# A nanobody against citrate lyase acyl carrier protein

A lone arginine is the only helical residue in a site otherwise built from strands and loops on bacterial citrate lyase acyl carrier protein. The rest of this surface mixes leucines, isoleucines and alanines with polar and charged side chains. All structures and binding effects described here are computed, and confirming them would take experiments.

Target sequence: MNIKKQAISGTLLSNDCLVAIEPGDGDIEIQIESIVKDAFGDQIEKAIREKLSEMNIVSCRVKIEDKGALDCTIKARVEVAVNRSYE

Starting nanobody: QVQLVEYGGGSVQAGGYLRLSCVASGSISRFIILGWYRQAPGKERELVASIHSDGRIDIADSVKGRFTISRDNAKNTVYLQMNSLKPEDTAVYYCAALELTYGWIRYWGQGTQVTVSS

Numbering is sequential along each chain and follows no antibody scheme. Each round makes swaps in the binder and is compared with the parent, the best design so far. Initially, the binder's CDR3 lies against the target's strands, its CDR1 meets target I8 and L18, and its L47 and D58 cover target loop residues T11 to L13.

## CDR3 against the strands

Round 1 combines L98→F, G103→S and R106→Y, and is expected to hurt greatly. In the parent, binder L98 grazes target L18, G103 makes a backbone hydrogen bond to target E22, and R106 forms a salt bridge with target E65. The variant cannot be placed reliably, and no single swap can be blamed.

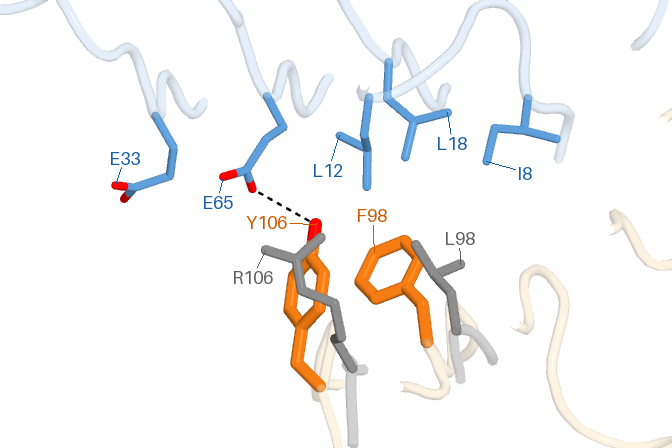
R106→Y and L98→F near target L12, L18 and E65, with old side chains gray, new ones orange and target residues blue. The close-ups each come from a single predicted structure, whose polar contacts are dashed; some don't hold up in repeat predictions, and the text doesn't count them.

In round 2, G103→I is expected to hurt. Isoleucine keeps the backbone bond to target E22 and adds packing against E22, R61, V62 and K63, but binder W104 loses its backbone bond to target K63. A β-branched side chain may strain this stretch of the loop.

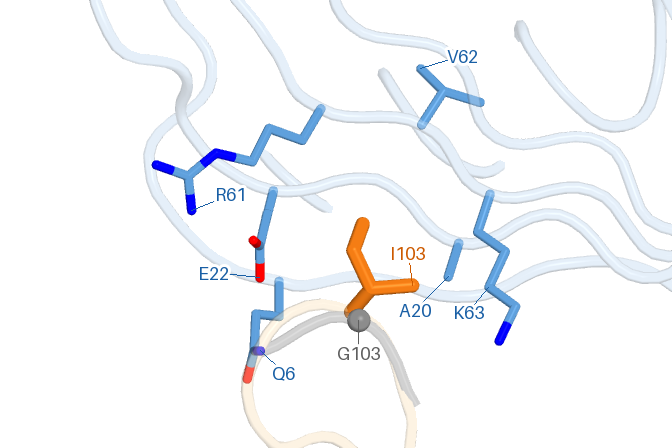
G103→I beside target E22, R61, V62 and K63.

R106→Y alone, in round 3, is expected to hurt severely. The model finds no dependable binding arrangement. Tyrosine cannot offer target E65 a positive charge, which suggests that the salt bridge helps hold the loop in place.

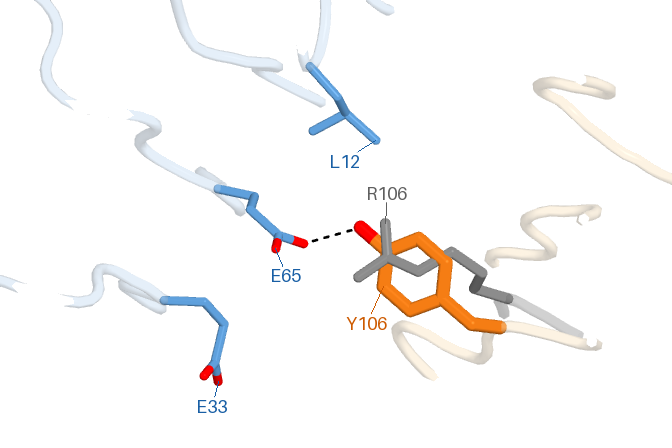
R106→Y with target L12, E33 and E65.

Round 4 makes W104→F, which is expected to hurt badly. The tryptophan rests on target L18, A20, K63, I64 and E65, with a backbone bond to K63. Phenylalanine yields no trustworthy pose, perhaps because its smaller ring cannot span both strands.

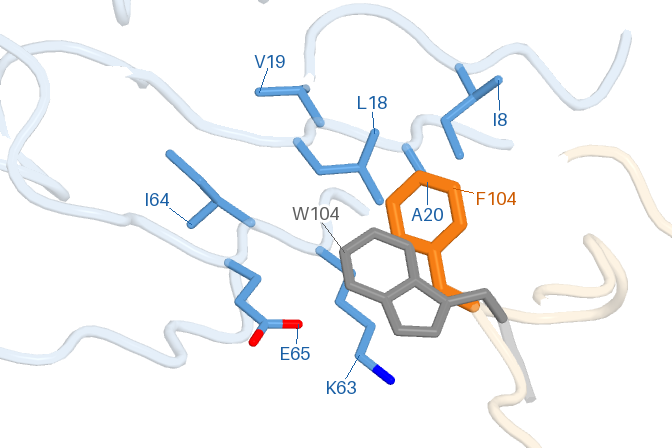
W104→F, laid onto the parent's pose, near target L18, A20 and K63 to E65.

Together, L98→F, T101→V and Y102→Q are expected to help in round 5. Where leucine only brushes target L18, binder F98 packs against both L12 and L18, a plausible gain in buried hydrophobic surface. Binder Q102 replaces tyrosine's faint contacts with target Q6 and E22 by a backbone bond to Q6, while V101, like threonine, hardly reaches that residue. The credit cannot be divided, and all three swaps enter the new parent.

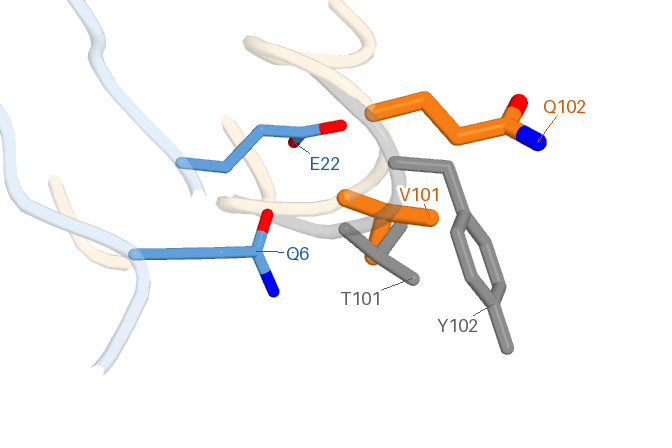
Y102→Q and T101→V beside target Q6 and E22.

## CDR3 and the neighbouring loops

Round 6 brings D58→E, V101→L and R106→K, a set expected to hurt greatly. In the parent, these positions respectively pack against target T11, skim Q6 and pair with E65. Both charges are conserved, yet no reliable pose emerges, so side-chain length or shape may matter too.

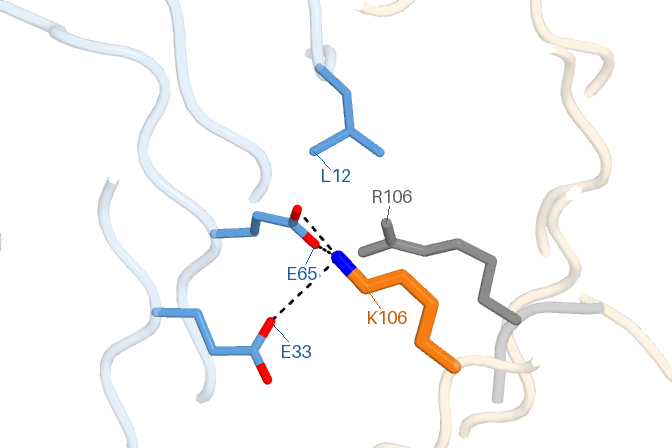
R106→K near target L12, E33 and E65.

The swaps of round 7, E99→A, L100→V and Q102→F, are expected to hurt severely. Binder position 99 has no lasting contact either way. Binder L100 covers target Q6, A7 and I8, whereas the shorter valine merely grazes Q6. Binder F102 packs against target E22, Q31 and R61 instead of bonding to Q6. Meanwhile, the backbone bond from binder G103 moves from target E22 to Q6, and F98 loses its packing on target L18. The lost hydrophobic contacts probably outweigh the gains.

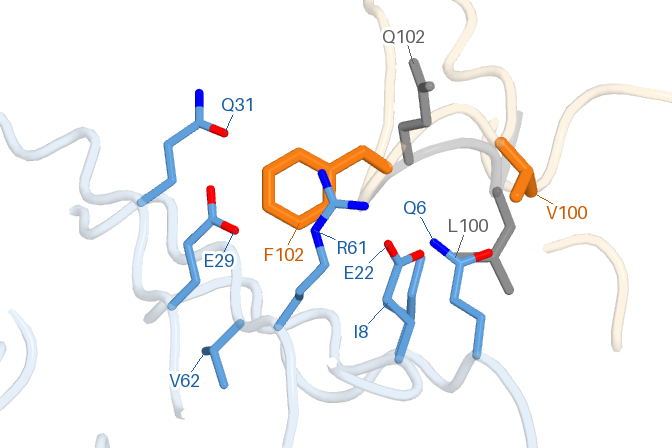
Q102→F and L100→V among target Q6, I8, E22, Q31 and R61.

In round 8, I33→V, R56→Y and R106→Y are expected to hurt badly. They shorten a side chain resting on target L18, remove a like charge near target R84 and take away the partner of target E65. No credible pose remains. R106→Y has that effect alone, so any benefit of easing the repulsion would be hidden.

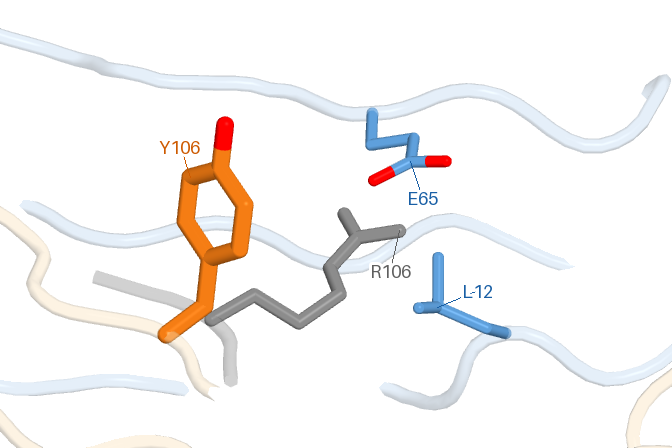
R106→Y, laid onto the parent's pose, with target L12 and E65.

Round 9 changes only H52→T and is expected to hurt greatly. This CDR2 histidine scarcely touches target G10, yet the variant has no reliable placement. The contacts do not explain the loss.

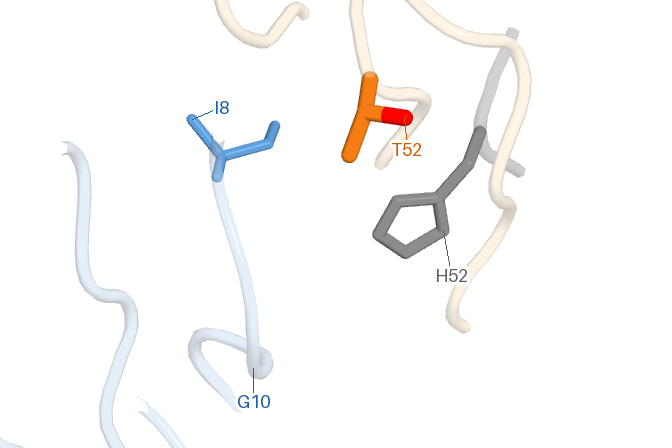
H52→T beside target I8 and G10.

## Around target K63 and E65

W104→Y, in round 10, is expected to hurt. Tyrosine retains packing on target L18 and K63, keeps the backbone bond to K63 and adds a hydrogen bond to E65. It gives up the tryptophan's packing on target I8, A20, I64 and E65, and one polar bond apparently cannot replace that breadth.

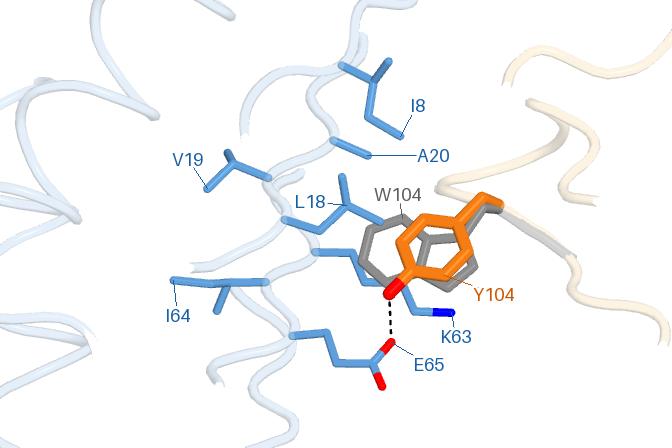
W104→Y among target I8, L18, A20 and K63 to E65.

Round 11 isolates R106→K, which is expected to hurt. Lysine preserves the salt bridge to target E65, but binder G103 loses its backbone bond to target E22. Arginine's longer reach and broad guanidinium group may position the loop better.

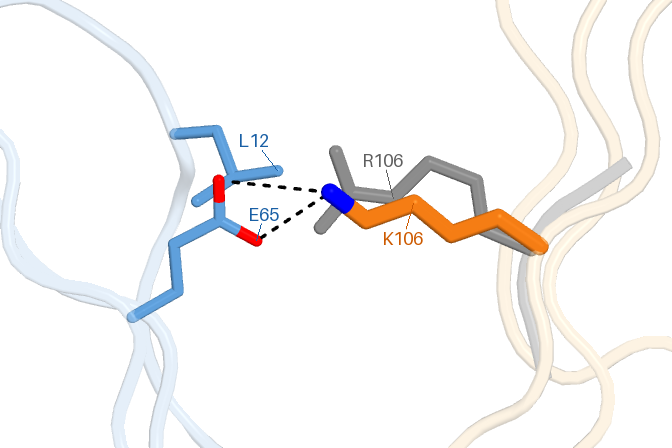
R106→K with target L12 and E65.

For round 12, the combination of V101→P, G103→L and R106→S is expected to hurt severely. The parent's light touch on target Q6, backbone bond to E22 and salt bridge to E65 give way to an uncertain pose. Losing the charge is a likely cause, though proline could also constrain the loop.

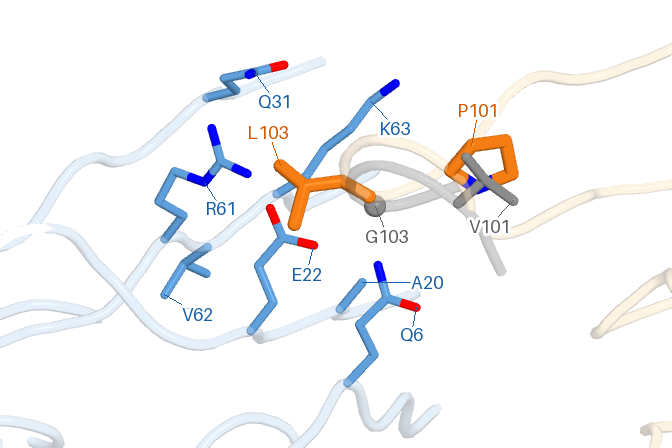
G103→L and V101→P near target Q6, A20, E22 and R61 to K63.

R106→L is expected to hurt greatly in round 13. Leucine cannot pair with the carboxylate of target E65, and the binder has no convincing placement. Hydrophobic bulk seems no substitute for charge here.

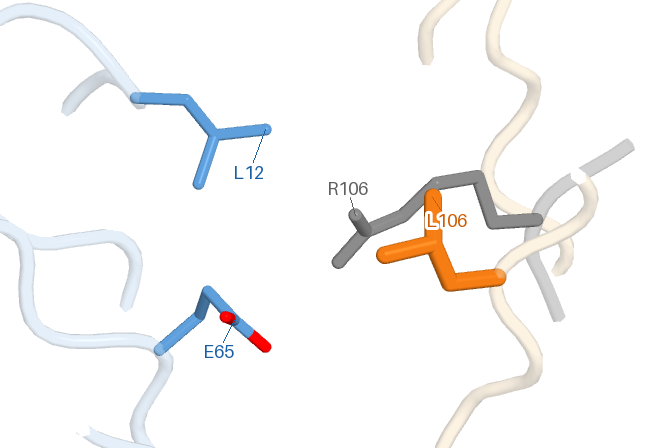
R106→L beside target L12 and E65.

## Across the strands and their flanking loops

Round 14 joins I59→Y, V101→T and W104→F, and is expected to hurt badly. Binder I59 and V101 have only marginal contact with target L13 and Q6, respectively, whereas W104 spreads across the strands. The lack of a dependable pose matches the result for W104→F alone and says little about the other swaps.

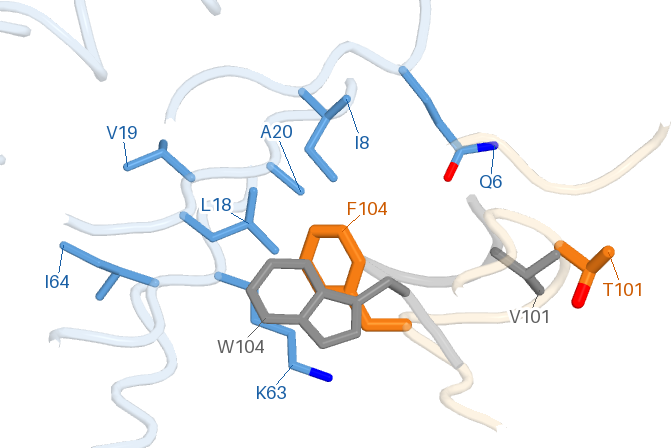
W104→F and V101→T, laid onto the parent's pose, near target Q6, L18, A20 and K63.

In round 15, D58→G, V101→W and W104→F are expected to hurt severely. The binder shifts: W101 packs against target Q6, A20 and E22 and takes over the backbone bond to K63, while F104 sits on target Q31, E33, K63 and I64. Binder G58 gives up target T11 and only brushes L13. Binder I33 gains target L12, and H52 gains target I8 and a bond to the G10 backbone. However, binder L100 leaves target Q6 and I8, and Q102 loses its bond to Q6. The relocated tryptophan seems to support a different, poorer fit.

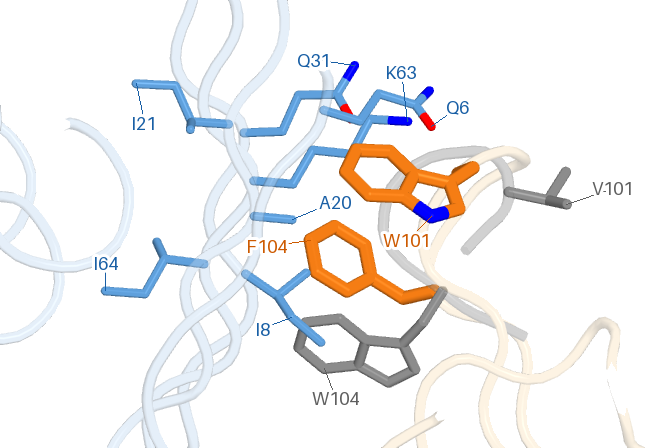
W104→F and V101→W, with the parent laid onto the new pose, near target Q6, A20, Q31 and K63.

The set I59→N, L100→I and R106→N, in round 16, is expected to hurt greatly. It alters the residues that skim target L13, cover Q6 to I8 and pair with E65, leaving no reliable pose. That fits the other uncharged replacements of binder R106, so the isoleucine cannot be judged separately.

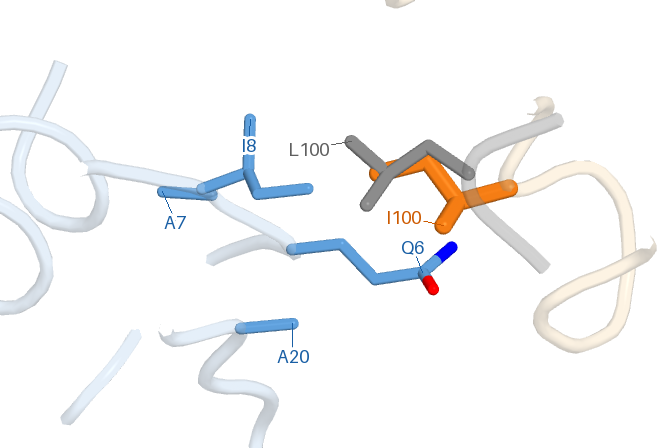
L100→I, laid onto the parent's pose, beside target Q6, A7, I8 and A20.

Round 17 makes G103→L alone, which is expected to help and is carried forward. Glycine's backbone bond to target E22 gives way to packing against A20, I21, E22, R61, V62 and K63. Binder Q102 loses its bond to target Q6, but W104 gains target V19 and R106 adds a salt bridge to target E33. Leucine branches farther from the backbone than isoleucine and may fill this space without disturbing binder W104, although those two swaps have different parents. The loss in round 12 thus probably reflects the accompanying swaps.

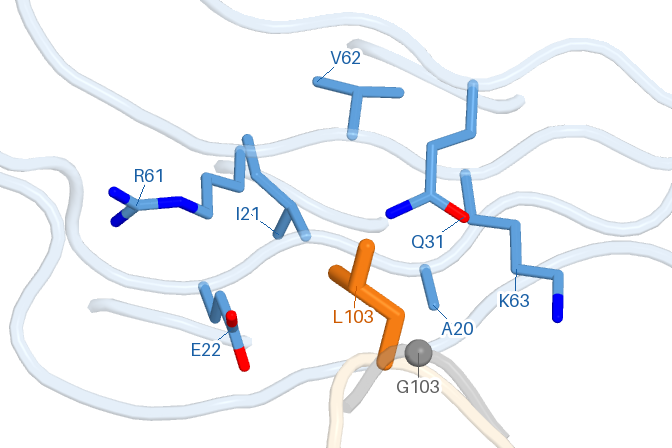
G103→L among target A20 to E22 and R61 to K63.

## What the site favors

The best design carries L98→F, T101→V, Y102→Q and G103→L. It is predicted to bind far better than the starting nanobody, with a confidently modelled interface.

Final sequence: QVQLVEYGGGSVQAGGYLRLSCVASGSISRFIILGWYRQAPGKERELVASIHSDGRIDIADSVKGRFTISRDNAKNTVYLQMNSLKPEDTAVYYCAAFELVQLWIRYWGQGTQVTVSS

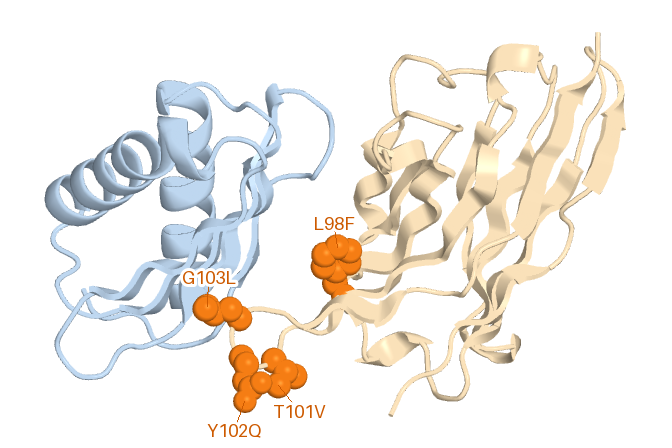
The final complex, with the target pale blue, the binder pale orange and side chains changed from the start as orange spheres.

The predictions favor an interface carried by the binder's CDR3. Position 104 calls for tryptophan, spanning target L18 to A20 and K63 to E65 while bonding through its backbone to K63. Position 106 calls for arginine, opposite target E33 and E65. Leucine suits position 103. On the less direct evidence of combined swaps, leucine also suits position 100, over target Q6 to I8, and phenylalanine suits position 98, against target L12 and L18.

Binder I32, I33, L47 and D58 supply the surrounding packing, and H52 is best retained despite its faint contact. The changes to avoid, by these predictions, are smaller rings at 104, isoleucine at 103, threonine at 52, and lysine or especially an uncharged residue at 106.